Biochemist: The target is ribonuclease M5 from Mycoplasmatota.

Target sequence: MNYKQVIVVEGTHDEQKIKSIYPNIDCIVTNGSEISRETLNLIYQTSLIRDVVLFLDPDFPGKKITNEILNTKGNFKIAYINKMKALNKTNTKVGIEHCNKEDIVLALNNLISLDYTRDSITRLDLLRRGLISNENSASKRSVLCEKLNIPYVNGKALLRNLNMLGIKLERIDEIIDEFKS

Starting minibinder: MEEEERRLLREEMRRLLREARRRGFDDDFLYIIIYYFFGGQAGKRLSERRLRQVIRTLDEMLEQAQ

All structures and binding outcomes here are computed predictions, and none has been measured.

Do Y35D, Y36I, R52H and T57M make this binder stickier?

Structural biologist: No, far less sticky by prediction, with no reliable placement. In the start, our baseline, binder Tyr36 rests against target Leu70, Leu114 and Tyr116 and hydrogen-bonds to the backbone, while binder Arg52 pairs with target Asp125. Losing either could be costly.

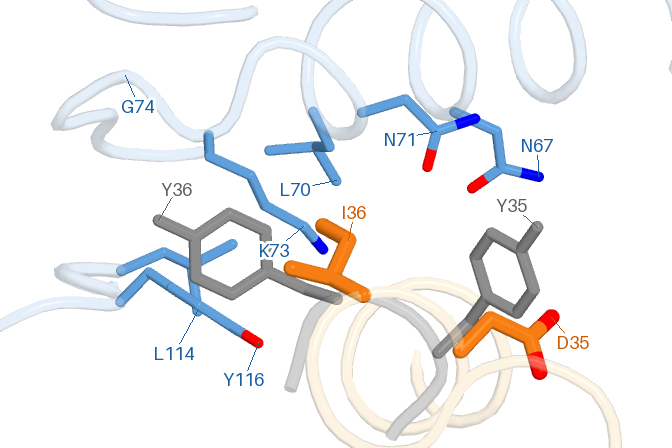
Y36I and Y35D overlaid on the earlier pose near target Leu70 and Tyr116, with old side chains gray, new ones orange and target residues blue. The close-ups each come from a single predicted structure, whose polar contacts are dashed; the text goes by what most predictions agree on, which may be fewer bonds.

Biochemist: Is Y35W, F37Y, I55V a stronger binder, weaker, or unchanged?

Structural biologist: Predicted stronger, and it becomes the baseline. On the binder's second helix, Tyr37 keeps phenylalanine's contacts with target Leu114 and Tyr116 and adds a hydrogen bond to the Asp115 backbone. That hydroxyl may explain the gain, since the other two positions keep their existing partners.

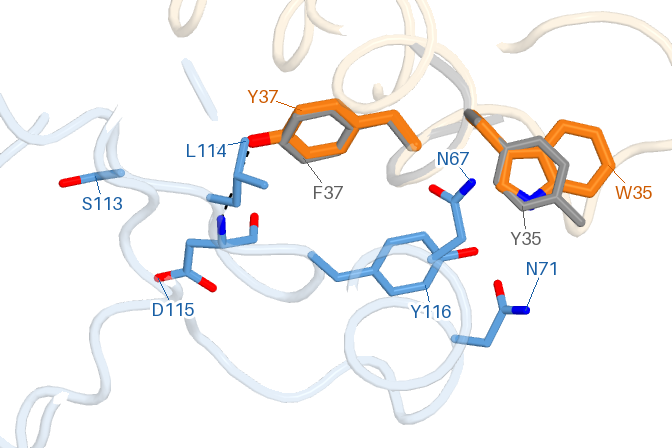
F37Y and Y35W near target Asn67, Leu114, Asp115 and Tyr116.

Biochemist: Where does I32M with I33Q rank against the baseline?

Structural biologist: Far below in predicted binding, without a dependable pose. Binder Ile32 lay against target Lys63 and Thr66, and Ile33 grazed target Leu114. Flexible methionine and polar glutamine may support this helix face poorly.

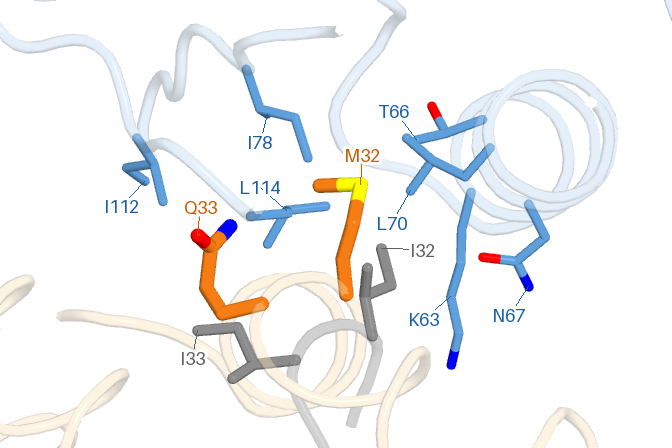
I32M and I33Q near target Lys63, Thr66 and Leu114.

Biochemist: Do F25W, F29I, R52E and R56D enhance affinity?

Structural biologist: No, predicted affinity falls sharply and the binder shifts. Trp25 and Ile29 still reach target Tyr80. On the third helix, however, Glu52 loses the salt bridge to target Asp125, which could now repel it, and Asp56 gives up hydrogen bonds to target Ser120 and Asn163.

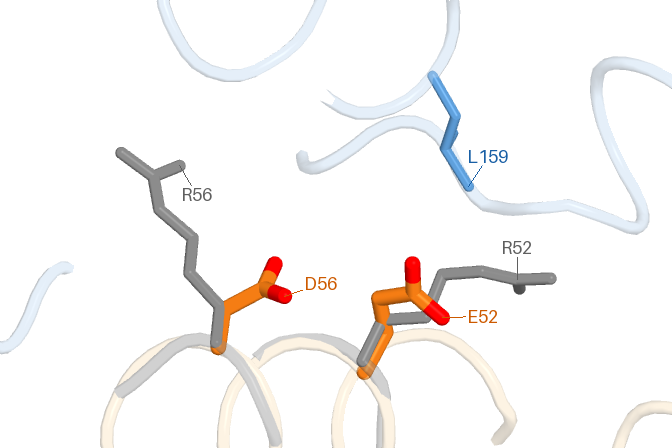
R52E and R56D near target Leu159, with the old binder overlaid on the new pose.

Biochemist: Do F29V and W35Y hold the target more firmly?

Structural biologist: Yes, more firmly in the model, giving a new baseline. Trp35 only brushed the target, whereas Tyr35 settles against its Asn67, Leu70 and Asn71, hydrogen-bonding to the last. Smaller Val29 keeps only target Tyr80, perhaps letting the helix reseat.

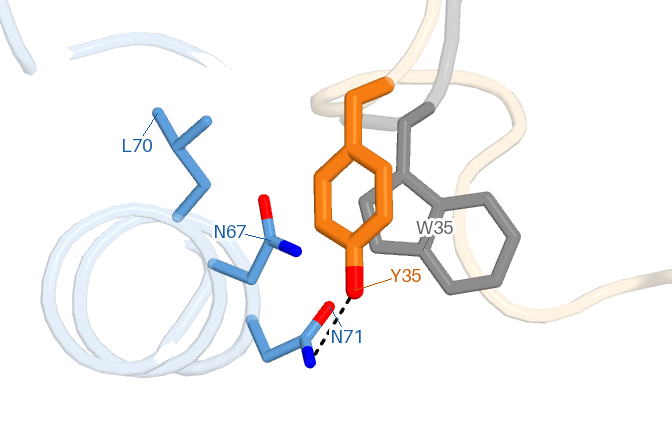
W35Y beside target Asn67, Leu70 and Asn71.

Biochemist: Would E5N, Y31Q and Q53V bind better or worse?

Structural biologist: Far worse, by prediction. Valine cannot make binder Gln53's hydrogen bonds to the target backbone at Tyr116 and Arg118. Asn5 reduces a salt bridge with target Arg128 to a hydrogen bond, and Gln31 loses the ring that lay against target Pro61.

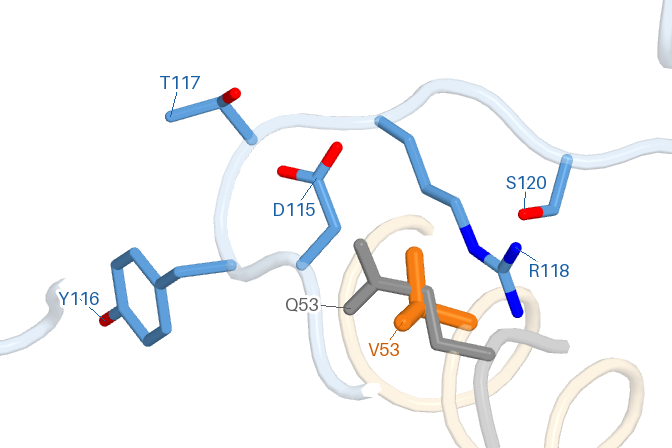
Q53V beside target Tyr116 and Arg118.

Biochemist: Do Y36E and Q64H make it stickier?

Structural biologist: No, it is predicted to be much less sticky. Glu36 abandons the patch around target Leu70, Phe76 and Leu114, plausibly because a charge suits it poorly. His64 retains most of glutamine's contacts.

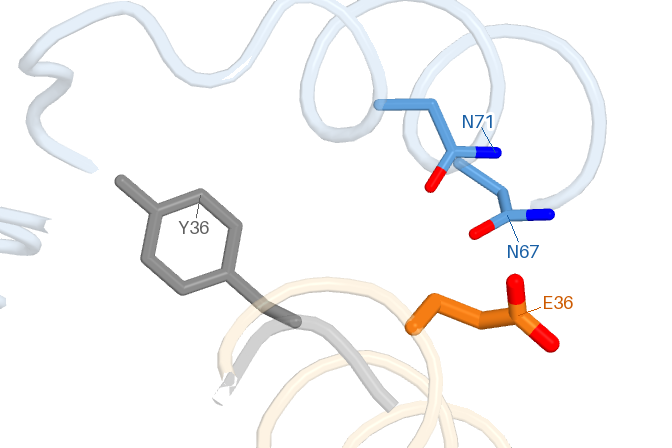
Y36E near target Asn67 and Asn71, with the old binder overlaid on the new pose.

Biochemist: Which bin for M1S, Y35A, D59E and M61A: stronger, weaker or unchanged?

Structural biologist: Stronger, as computed, so this mutant becomes the baseline. Longer than aspartate, Glu59 reaches target Thr122 and hydrogen-bonds to the Arg123 backbone, which may help. Ala61 still meets target Ile112, and Ser1 stays clear. Ala35 sheds tyrosine's contacts, so those appear dispensable.

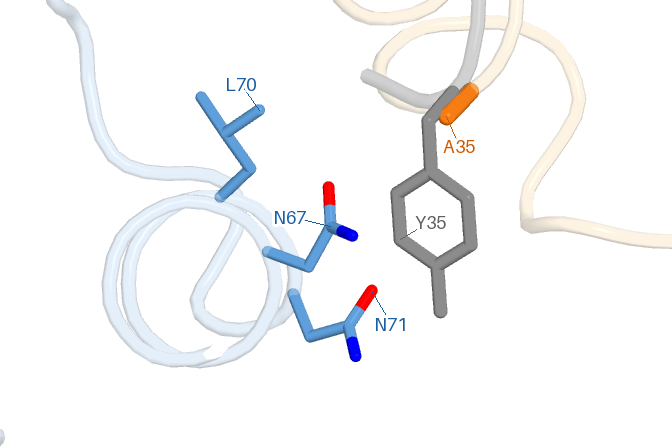
Y35A near target Asn67, Leu70 and Asn71.

Biochemist: How does V29F, Y36M, G39D rank?

Structural biologist: Far below the baseline in predicted binding. Phe29 regains target Ile78 and Ile112, and Asp39 has no lasting partner. Met36 keeps hydrophobic contact with target Leu70 and Leu114 but loses tyrosine's hydrogen bonds, suggesting that greasiness alone is insufficient.

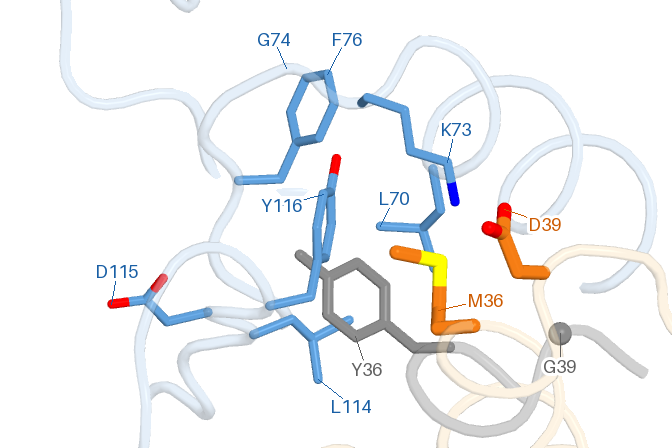
Y36M and G39D near target Leu70, Lys73, Leu114 and Tyr116.

Biochemist: Is affinity enhanced by I33D, R50A and E60D?

Structural biologist: No, it is predicted to be greatly diminished, and the pose is uncertain. Asp33 puts charge where isoleucine met target Ile112. Alanine cannot reproduce binder Arg50's hydrogen bonds to target Tyr116, and Asp60 may fall short of target Arg118, glutamate's partner.

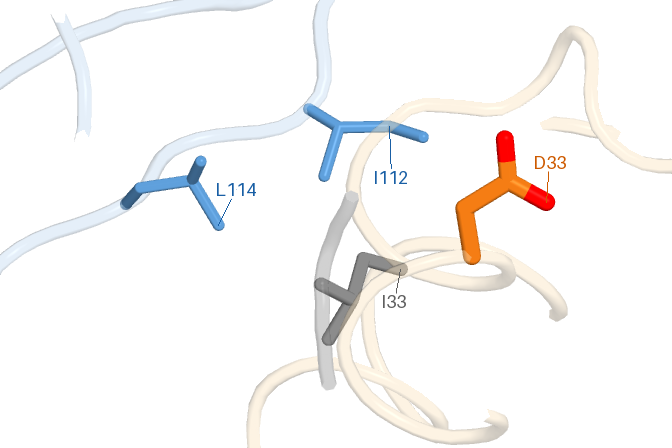
I33D overlaid on the earlier pose near target Ile112 and Leu114.

Biochemist: Is the grip firmer with L9F, D26L and E59R?

Structural biologist: No, the expected grip is far looser, with no trustworthy placement. Leucine cannot form binder Asp26's hydrogen bond to target Tyr80, and Arg59 would bring positive charge toward target Arg123. Binder Leu9 was only marginally involved.

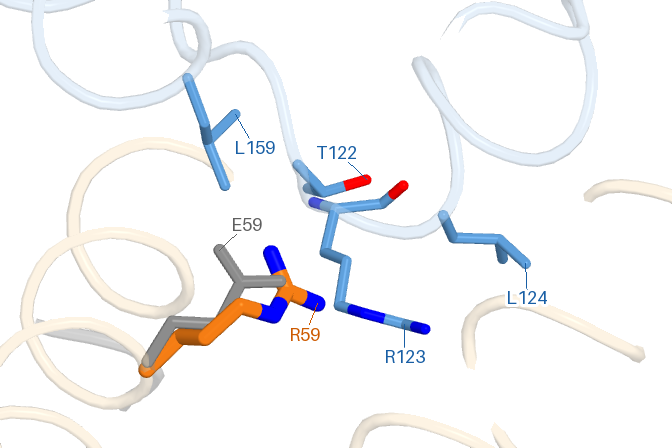
E59R overlaid on the earlier pose near target Thr122 and Arg123.

Biochemist: Better or worse with D28G, R52D, E60Q and Q64E?

Structural biologist: Much worse by prediction, and no convincing pose emerges. The first three mutations remove the charges that paired with target Lys63, Asp125 and Arg118, respectively, a likely cause.

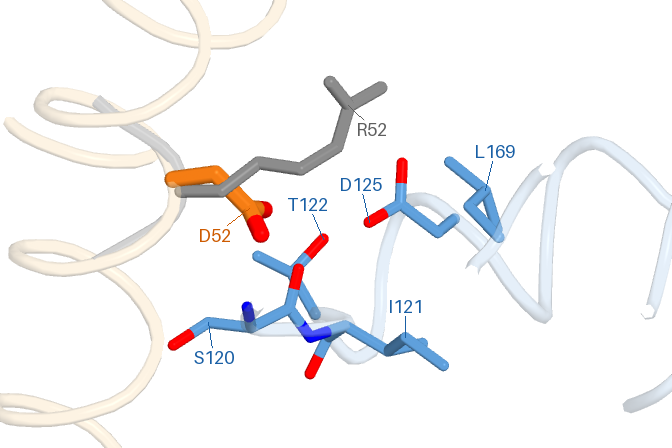
R52D overlaid on the earlier pose near target Ser120, Thr122 and Asp125.

Biochemist: Is D26E, D28N, Y36W, T57I stickier?

Structural biologist: No, far less sticky in the model. The binder moves, taking Trp36 to target Pro58, Asp59 and Tyr80. Glu26 and Asn28 lose the aspartates' bonds to target Tyr80 and Lys63, while Ile57 stays peripheral.

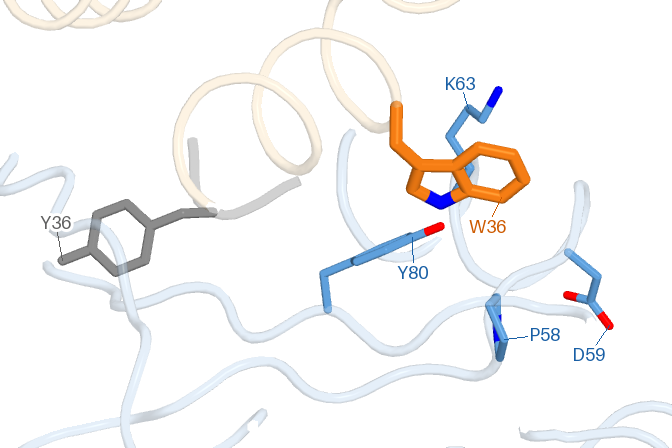
Y36W near target Pro58, Asp59, Lys63 and Tyr80, with the old binder overlaid on the new pose.

Biochemist: Stronger, weaker or unchanged with L9I, Y36W and R50P?

Structural biologist: Predicted far weaker. Here Trp36 stays against target Leu70 and Leu114, but without tyrosine's hydrogen bonds. Pro50 lets go of target Tyr116 and may distort the third helix. Ile9 remains marginal.

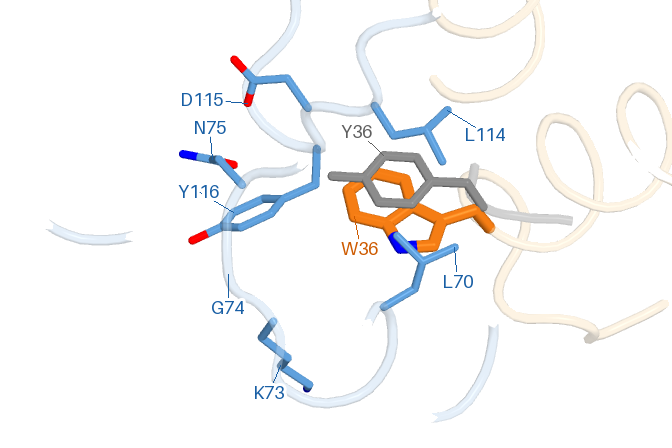
Y36W beside target Leu70, Leu114 and Tyr116.

Biochemist: Where would you rank E5W, R49V, R50K, E59A?

Structural biologist: Below the baseline, by prediction. Trp5 lies along target Leu124 and Arg128 but forfeits the salt bridge to the latter. Val49 loses target Asp119, and Ala59 loses target Arg123. Lys50 preserves a bond to the target's Tyr116 backbone, perhaps softening the drop.

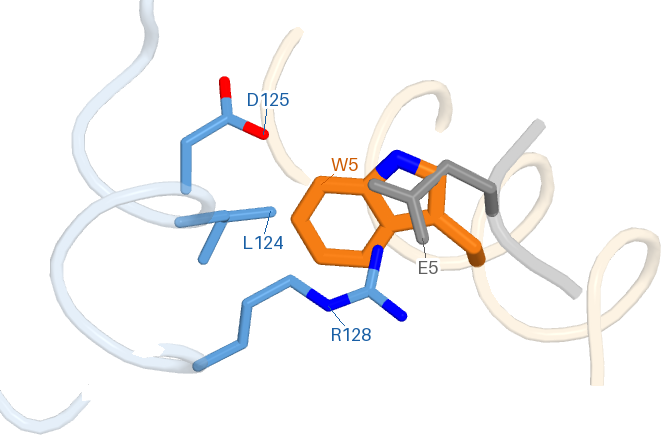
E5W beside target Leu124, Asp125 and Arg128.

Biochemist: Do L9F, I33L, Y36H and R56K raise affinity?

Structural biologist: No, computed affinity is much lower, and the placement is unreliable. Histidine may be too short for binder Tyr36's hydrogen bonds. Leu33 and Lys56 also reshape side chains that met target Ile112 and Asn163, so the cause stays open.

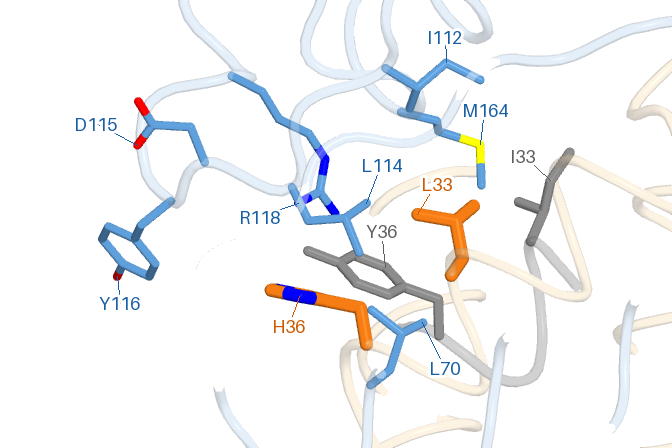
Y36H and I33L near target Leu70, Ile112, Leu114 and Tyr116.

Biochemist: Do D28K, R50V and E59K give a firmer hold?

Structural biologist: No, a far weaker one is predicted, with no settled pose. The lysines would face target Lys63 and Arg123, inviting repulsion, and valine cannot make arginine's hydrogen bonds to target Tyr116.

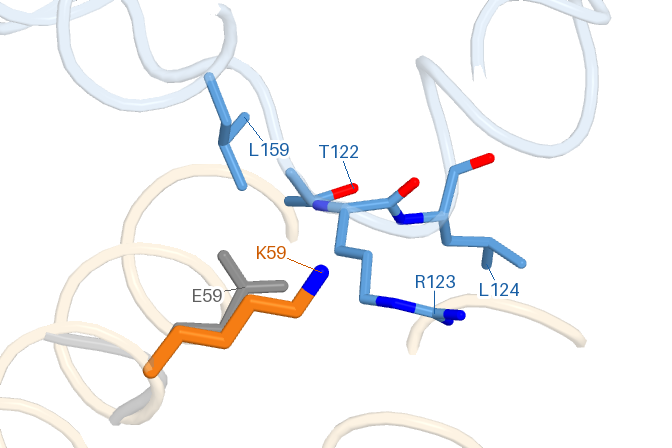
E59K overlaid on the earlier pose near target Thr122 and Arg123.

Biochemist: Which design comes out best overall?

Structural biologist: The one carrying M1S, F29V, Y35A, F37Y, I55V, D59E and M61A relative to the start. It has a confidently modelled interface and is predicted to bind far better.

Final sequence: SEEEERRLLREEMRRLLREARRRGFDDDVLYIIIAYYFGGQAGKRLSERRLRQVVRTLEEALEQAQ

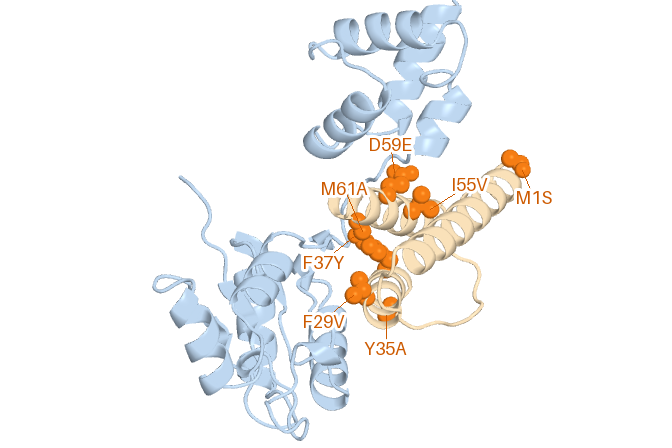
The final complex, with the target pale blue, the binder pale orange and side chains differing from the start as orange spheres.

Biochemist: What does this target want from a binder?

Structural biologist: The predictions favor binder Tyr36 and Tyr37, whose rings meet target Leu114 and Tyr116 while their hydroxyls can reach its backbone. Nearby, they favor hydrophobic Val29, Ile32 and Ile33, with alanine sufficing at 35. Binder Arg50, Gln53 and Glu59 supply further hydrogen bonds to the target backbone, and Asp26 bonds to target Tyr80.

They also favor matched charges: binder Glu5, Asp28 and Glu60 opposite target Arg128, Lys63 and Arg118, and binder Arg49 and Arg52 opposite target Asp119 and Asp125. Every mutation was tested alongside others, so individual roles remain inferences. On that evidence, avoid replacing binder Tyr36 or Arg50, making position 33 polar, or reversing the charge at 28, 52, 56 or 59.